The target is a carrier domain-containing protein from Pseudomonadota, possibly a single domain of it.

Target sequence: MQYIAERILLFSEKKCSIRKEVRIRIGVPYPVQQDKVEFSVDRYTSGCRVEIEGIDECGFDLYGMDSLQAVNLASNIEPLIERLSGDYDFFWLSGEPYFDEEDEVD

Starting nanobody (VHH), numbered sequentially like the target: QVQLVESGGGLVQAGGSLRLSCAASGSSISDFTMGWYRQAPGKQRELVAVIQLLLFPLYADSVEGRSTISSDNAKNTVYLQLSSLKPEDTAVYYCNAKNLFGSPRSGPKDYWGQGTQVTVSS

Co-folded model of the target and the binder:
Amino acid sequence: MQYIAERILLFSEKKCSIRKEVRIRIGVPYPVQQDKVEFSVDRYTSGCRVEIEGIDECGFDLYGMDSLQAVNLASNIEPLIERLSGDYDFFWLSGEPYFDEEDEVD
Amino acid sequence: QVQLVESGGGLVQAGGSLRLSCAASGSSISDFTMGWYRQAPGKQRELVAVIQLLLFPLYADSVEGRSTISSDNAKNTVYLQLSSLKPEDTAVYYCNAKNLFGSPRSGPKDYWGQGTQVTVSS
């Protein structure tokens, strides 16, 4: 996939001290084809893919009224990381916790 | 795991309105693309509306202009407001939570409620 932005973090499994890299990538926005989706599209409707590499590779597409909105929606990666933090601990490349420790209850 | 419970269906006259509710438990709805689908007897399940990460709604052609999907994060609930109802809107309406992060630990990609019946009389 061609991408326009990337964030690199470290992650570990809960109760594990081994840290690995994870890459979150935002794809180049693209025009949506009506035959590929079930919702109404027009000539400006755009998609933007978010991909995760390093944790059981996965990805999903977000859609906007135009390419700018699609990128805007896709680039909001904090909810993604928060959901994944139920299964993993995340760290900046410096080694500092990605979330403040006082925000973690476990 | 997320559990979804729909409510608000029933019998309504053509031209009327209904608000369907989908109460979620087990996970925050903000973690999903929430949506409504419907299935009329003898037909395939079809999209009605989705709301991406509680921010951007998308509608099927058949309901555009007659429906509104919305959410209340505090109640962990998603709504579908239907207006100008027609007999062809008669169906079982299902709530859906699409898990965008398809890791093996996240479980299935889609979670479904058991549905709520909407019947539109002429």
């Amino acid at each position: 996939m061609q991408y326009i932005a990337e964030r690199i973090l470290l992650f570990s499994e809960k109760k594990c001290s081994i840290r690995k890299e994870v890459r979150i990538r935002i794809g180049v926005p693209y025009p949506v084809q009506q035959d590929k989706v079930e919702f109404s599209v027009d000539r400006y409707t755009s998609g933007c893919r978010v991909e995760i590499e390093g944790i059981d590779e996965c990805g999903f597409d977000l859609y906007g009224m135009d390419s700018l909105q699609a990128v805007n929606l896709a680039s909001n990666i904090e909810p993604l990381i928060e959901r994944l933090s139920g299964d993993y601990d995340f760290f900046w490349l410096s080694g500092e916790p990605y979330f403040d420790e006082e925000d973690e209850v476990d | 795991q997320v559990q979804l419970v729909e409510s608000g269906g029933g019998l309504v006259q053509a031209g009327g309105s209904l608000r369907l509710s989908c109460a979620a438990s087990g996970s925050s709805i903000s973690d999903f693309t929430m949506g409504w689908y419907r299935q009329a007897p003898g037909k395939q399940r079809e999209l009605v509306a989705v709301i991406q990460l509680l921010l951007f709604p998308l509608y099927a052609d058949s309901v555009e202009g007659r429906s509104t999907i919305s959410s209340d994060n505090a109640k962990n609930t998603v709504y579908l407001q239907l207006s100008s109802l027609k007999p062809e809107d008669t169906a079982v309406y299902y709530c859906n939570a699409k898990n965008l992060f398809g890791s093996p630990r996240s479980g299935p990609k889609d979670y479904w409620g058991q549905g709520t019946q909407v019947t539109v009389s002429s």

Every structure and every effect on binding described here is a computational prediction, not a measurement.

Binding of the nanobody to the target, given the substitution L53P, is predicted to drop sharply. In the starting design, this CDR2 leucine rests against the target's L62; with proline, the complex can no longer be modelled reliably. Proline shortens the side chain's reach and constrains the backbone, and either could disturb the loop. We keep the starting design.

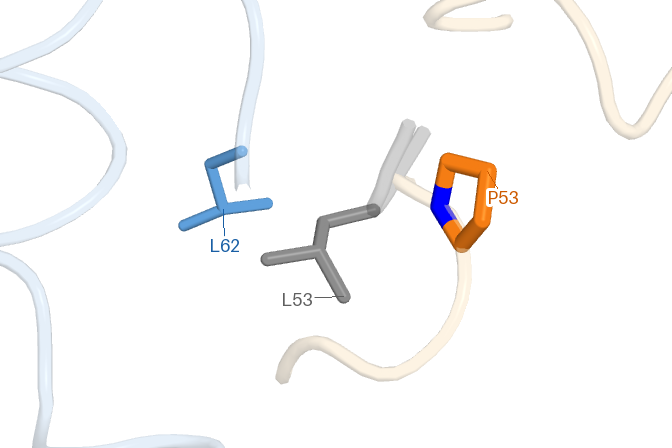
Binder substitution L53P beside target L62, with the old side chain in gray, the new one in orange and target residues in blue. Here and below, any dashes link polar atoms that lie close in one sampled model; the text counts only contacts that most of the models share.

Under L53I and F101L together, predicted affinity moves far downward. Before the change, binder L53 touches target L62, while F101 in CDR3 lies on a patch formed by the target's F60, L80, R83 and L84. Both replacements are still hydrophobic, yet the mutant has no dependable placement on the target. We cannot tell which substitution is responsible, and neither is kept.

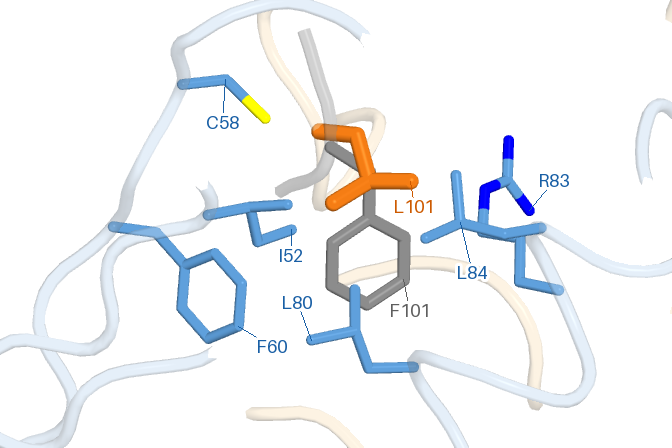
Binder substitution F101L among target I52, C58, F60, L80, R83 and L84.

L58R appears strongly detrimental to predicted binding. The binder's L58, in CDR2, sits against the aromatic rings of target F39 and Y63, and with arginine the binding arrangement becomes uncertain. A long, charged side chain probably fits poorly where a compact hydrocarbon lay. The starting design remains the best design so far.

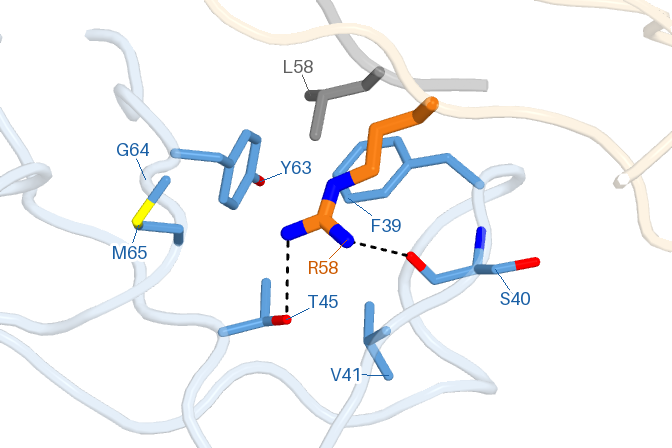
Binder substitution L58R with target F39, S40, V41, T45, Y63, G64 and M65.

For T33N, the expected effect on affinity is beneficial. Neither threonine nor asparagine at this CDR1 position makes a persistent contact with the target, so the contacts do not explain the gain. An indirect effect on the shape of the binder's loops is possible. This mutant becomes the best design so far.

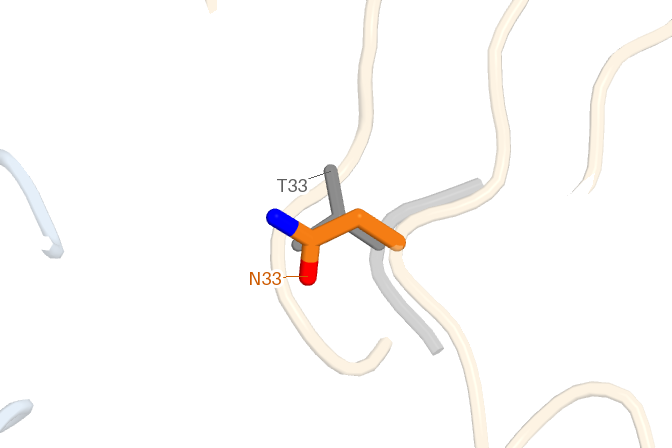
Binder substitution T33N, with no target residue close enough to be drawn.

Relative to the best design so far, F101L is predicted to strengthen the association with the target. In the design carrying N33, the binder's F101 touches target L80 and L84. Leucine keeps those contacts and also lies against R83, whose side chain has a hydrocarbon stretch below its charged tip. A smaller, flexible side chain may settle onto this helical surface more easily than a flat ring. We carry F101L forward with T33N, and its result casts suspicion on L53I in the earlier pair.

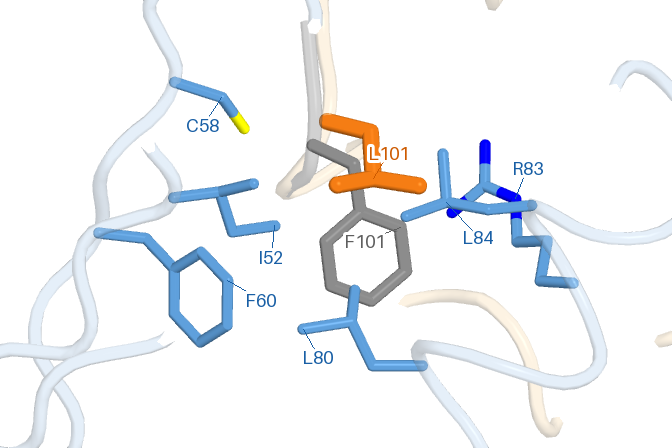
Binder substitution F101L with target I52, C58, F60, L80, R83 and L84 around it.

Binding, given L53I alone, is predicted to fall steeply. Isoleucine does not hold the contact that the binder's leucine makes with target L62, and other contacts shift as well. Binder L54 now meets target L73 and N76, while binder L55 leaves L73. Binder R105 leaves target D87 and forms a salt bridge with target D56.

Isoleucine has the same atoms as leucine but branches next to the backbone, and that difference in shape may be enough to reposition CDR2. We retain L53.

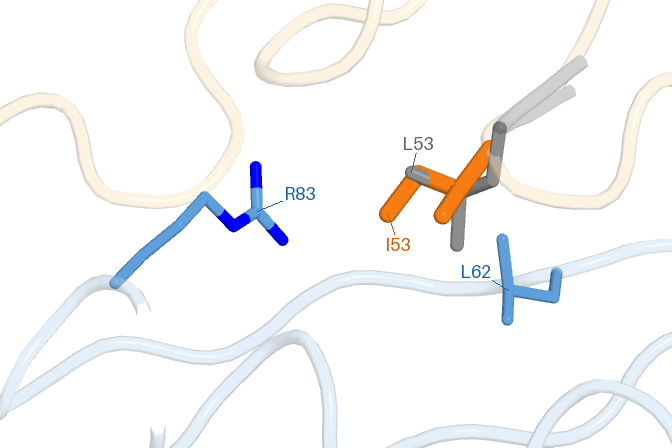
Binder substitution L53I with target L62 and R83.

Under Q52A and F56L, the computed affinity moves a long way down. Both positions are in CDR2. The binder's Q52 touches target L62 and Y63 and hydrogen-bonds to the backbone of Y63, while its F56 spreads across target Y63, G64, M65, Q69 and L73. The mutant cannot be placed with confidence. Alanine cannot make glutamine's side-chain hydrogen bond, and leucine covers less surface than phenylalanine, but the two effects are not separated here. Both substitutions are dropped.

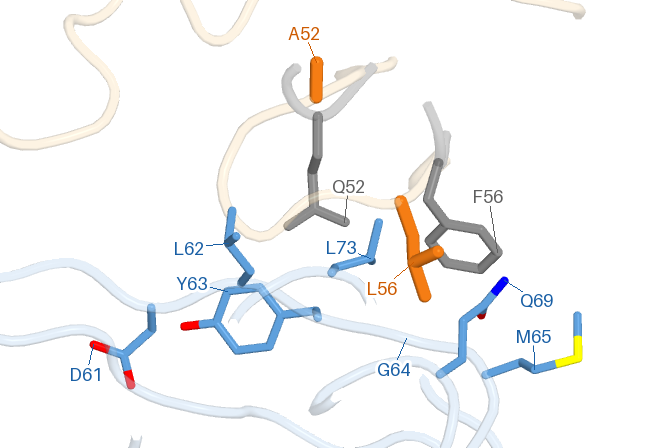
Binder substitutions Q52A and F56L, laid onto the earlier design's pose, with target D61, L62, Y63, G64, M65, Q69 and L73.

L54G with N99D appears beneficial to predicted binding. Binder position 54, in CDR2, has no lasting target contact as either leucine or glycine. In CDR3, the hydrogen bond from N99 to target R83 becomes a salt bridge from D99. Meanwhile, binder F56 loses contact with target Y63, and binder R105 with target D87.

Pairing a negative charge with the arginine is a plausible source of the gain, but glycine could also help by letting CDR2 bend differently. Neither can take the credit alone. Both join T33N and F101L in the best design so far.

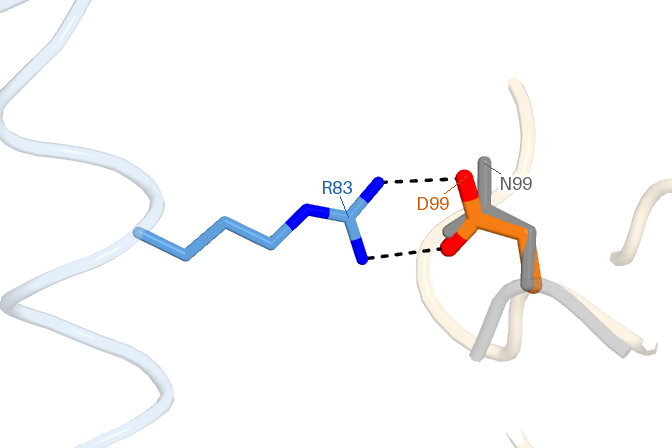
Binder substitution N99D with target R83.

For L53I in this updated design, the expected effect on affinity is strongly detrimental. Where the binder's leucine sits firmly against target L62, isoleucine only grazes it. The changes at binder positions 54 and 99 have not made isoleucine acceptable, which again suggests that shape matters here as well as hydrophobicity. Leucine stays.

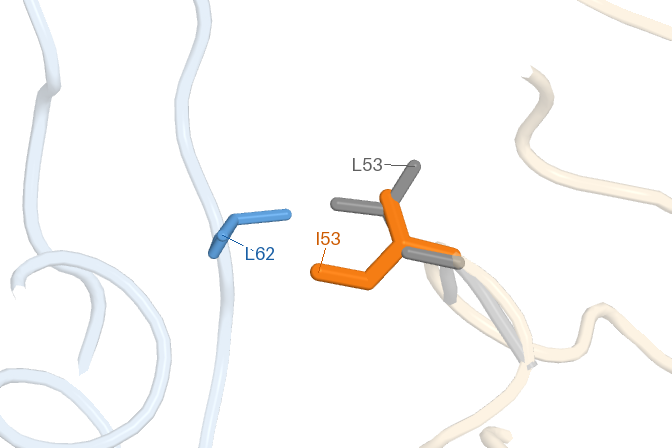
Binder substitution L53I next to target L62.

Compared with the best design so far, L53I with L58G is predicted to weaken the association greatly. These binder leucines normally meet target L62 and the F39 and Y63 rings, respectively, and without them no reliable complex emerges. Glycine leaves no side chain to cover the rings. However, L53I already causes a large predicted loss alone, so this mutant says little about glycine's share. Neither substitution is kept.

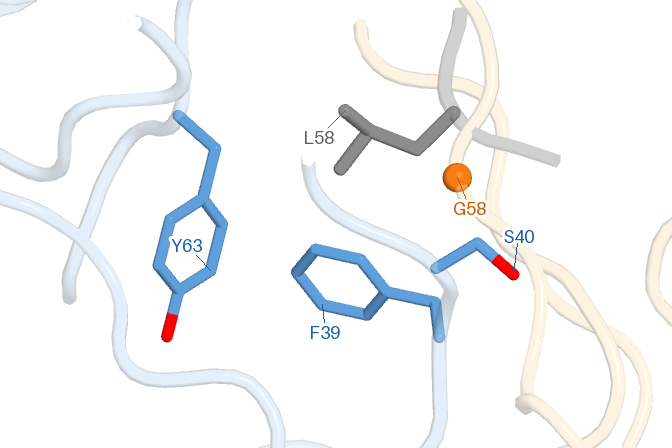
Binder substitution L58G with target F39, S40 and Y63.

Binding, given L55G, is predicted to stay about level. The binder's CDR2 loses the contact between L55 and target L73. Binder F56 regains target Y63, while binder L53 slips off target L62. These changes may offset one another, and the L55 side chain seems dispensable. Notice that the L62 contact disappears here at no clear cost, so its loss alone may not explain the L53I results. With no gain, we keep L55.

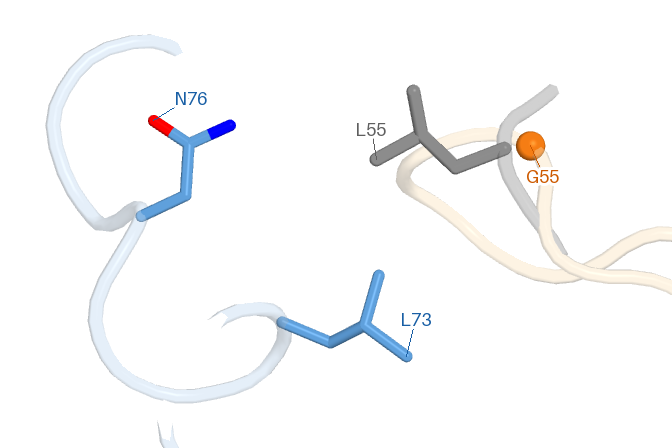
Binder substitution L55G with target L73 and N76.

Under F56I, predicted affinity moves upward. The binder's phenylalanine touches target G64, M65, Q69 and L73, whereas isoleucine keeps only Q69 and L73. At the same time, binder Q52 gains a contact with target L73. The smaller side chain may let its neighbour settle closer to the target's helix, so a narrower footprint need not mean a poorer fit. F56I is added to the best design so far.

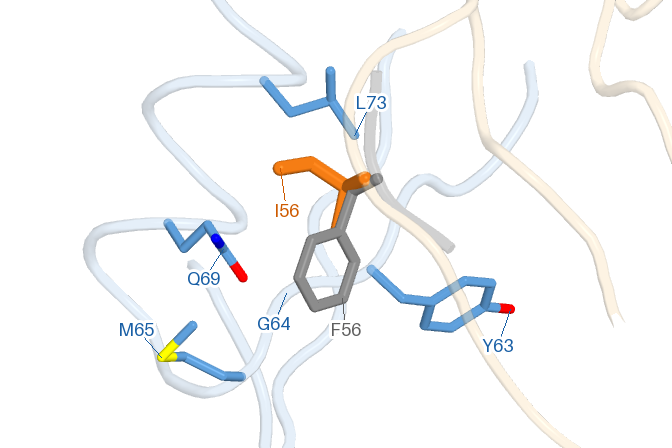
Binder substitution F56I with target Y63, G64, M65, Q69 and L73.

Q52F with L58F appears highly detrimental to predicted binding. Beforehand, binder Q52 hydrogen-bonds to the backbone of target Y63 and touches Y63 and L73, while binder L58 meets F39 and Y63. With both replaced, the position of the nanobody is uncertain. Phenylalanine cannot supply that hydrogen bond, and the new rings may crowd the area around target Y63. We cannot divide the loss between them, and we keep neither.

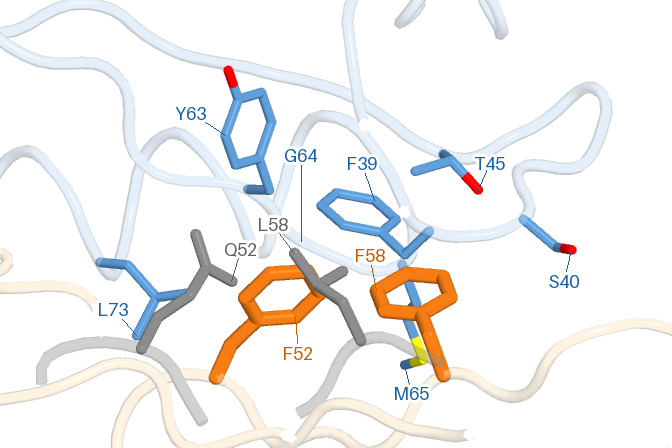
Binder substitutions Q52F and L58F with target F39, S40, T45, Y63, G64, M65 and L73.

For L58A, the expected effect on affinity is a large loss. Alanine still touches target F39 but no longer reaches Y63, and the binder's framework residue D61 stops resting against target S40. Taken with the arginine result, this suggests that binder position 58 needs a nonpolar side chain long enough to span both rings. L58 stays.

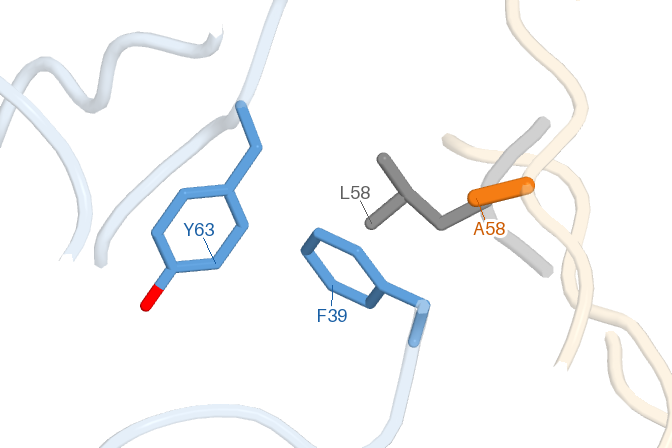
Binder substitution L58A with target F39 and Y63.

Relative to the best design so far, P104V is predicted to leave the association essentially unaltered. The binder's proline, in CDR3, only brushes target D56. Valine makes nonpolar contacts with target I55 and C58, and binder R105 forms a salt bridge with target D87. These contacts look favorable and do not explain the flat result, though freeing the loop from proline's constraint may carry a cost. We retain P104.

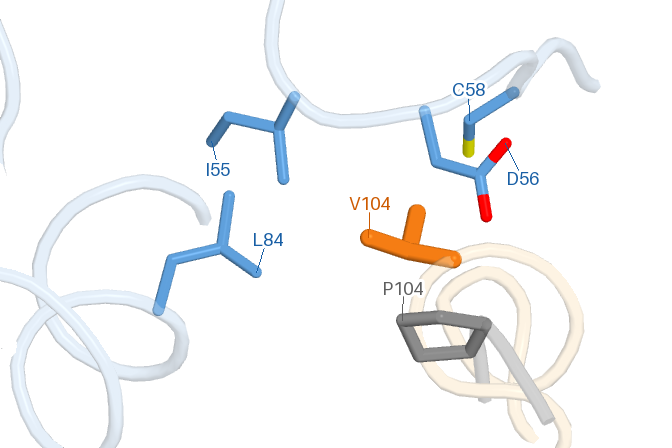
Binder substitution P104V, with the old binder laid onto the new pose, beside target I55, D56, C58 and L84.

Binding, given I56V, is predicted to hold roughly steady. The binder's valine touches target Q69 and L73, just as isoleucine does. Both side chains branch next to the backbone, and isoleucine's extra carbon seems to add little. The best design so far keeps I56.

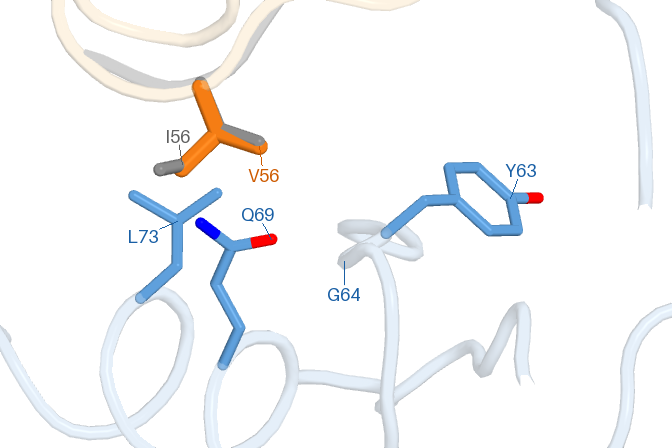
Binder substitution I56V with target Y63, G64, Q69 and L73.

Under N33I, the modelled affinity moves sharply downward. By this stage the binder's N33 lightly brushes target L62, and with isoleucine the complex has no trustworthy arrangement. So slight a contact does not account for so large a loss. Threonine and asparagine are both small and polar, so a bulkier, nonpolar group may disturb the surrounding loops. N33 stays.

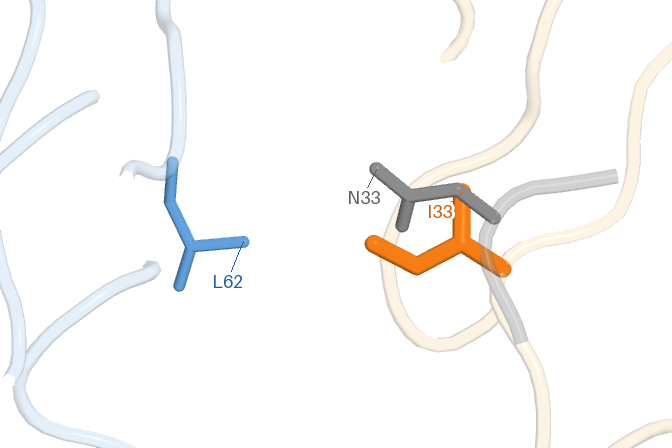
Binder substitution N33I with target L62.

L53I with P104T appears severely detrimental to predicted binding. Binder L53 starts against target L62, with binder P104 just skimming target D56, and the mutant cannot be positioned reliably. L53I could account for this by itself, as it lowers the prediction in every mutant that carries it. The effect of threonine remains unknown, and neither substitution is kept.

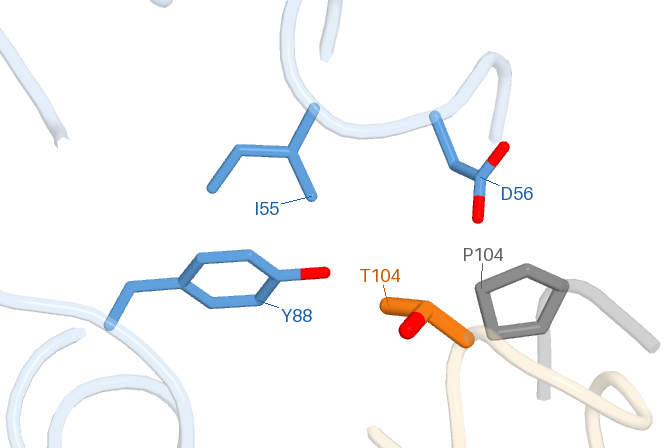
Binder substitution P104T, laid onto the earlier design's pose, with target I55, D56 and Y88.

The best design overall carries T33N, L54G, F56I, N99D and F101L. It is predicted to bind far better than the starting nanobody, and its interface is modelled with confidence.

Final sequence: QVQLVESGGGLVQAGGSLRLSCAASGSSISDFNMGWYRQAPGKQRELVAVIQLGLIPLYADSVEGRSTISSDNAKNTVYLQLSSLKPEDTAVYYCNAKDLLGSPRSGPKDYWGQGTQVTVSS

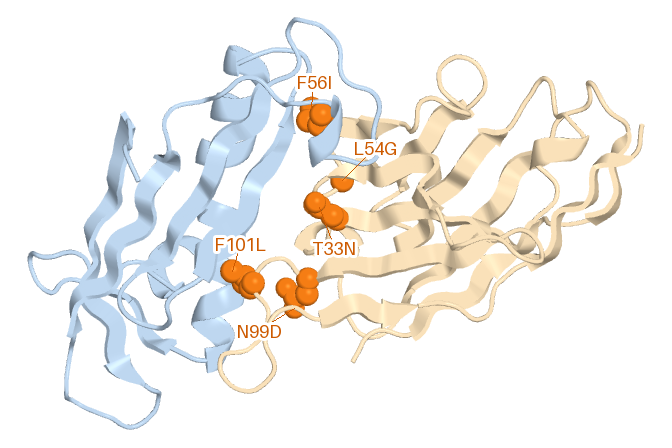
The whole final complex, with the target in pale blue, the binder in pale orange and the side chains that differ from the start as orange spheres.

Against this target, the predictions favor a CDR2 with closely fitted aliphatic side chains. They favor leucine at binder position 53 beside target L62, leucine at 58 across target F39 and Y63, and isoleucine or valine at 56 against target Q69 and L73. Glutamine at binder position 52 supplies a hydrogen bond to the backbone of target Y63, although it is never changed alone.

In CDR3, they favor leucine over phenylalanine at 101, against target L80, R83 and L84. Aspartate at 99 complements target R83, but its benefit is seen only together with glycine at 54. In CDR1, asparagine is preferred at 33, for reasons the contacts leave open.

Other contacts in the final model go untested. Binder L100 lies against target F60, binder D31 against target R83, and binder L47 against target E38 and F39. Binder Y59, D61 and E64 hydrogen-bond with target S40.

The predictions leave room for glycine at binder position 55 or valine at 104. They argue against proline or isoleucine at 53, arginine or alanine at 58, isoleucine at 33, and phenylalanine at 52 and 58 together. Overall, they favor side chains whose shape fits this surface over those that simply add hydrophobic bulk or extra contacts.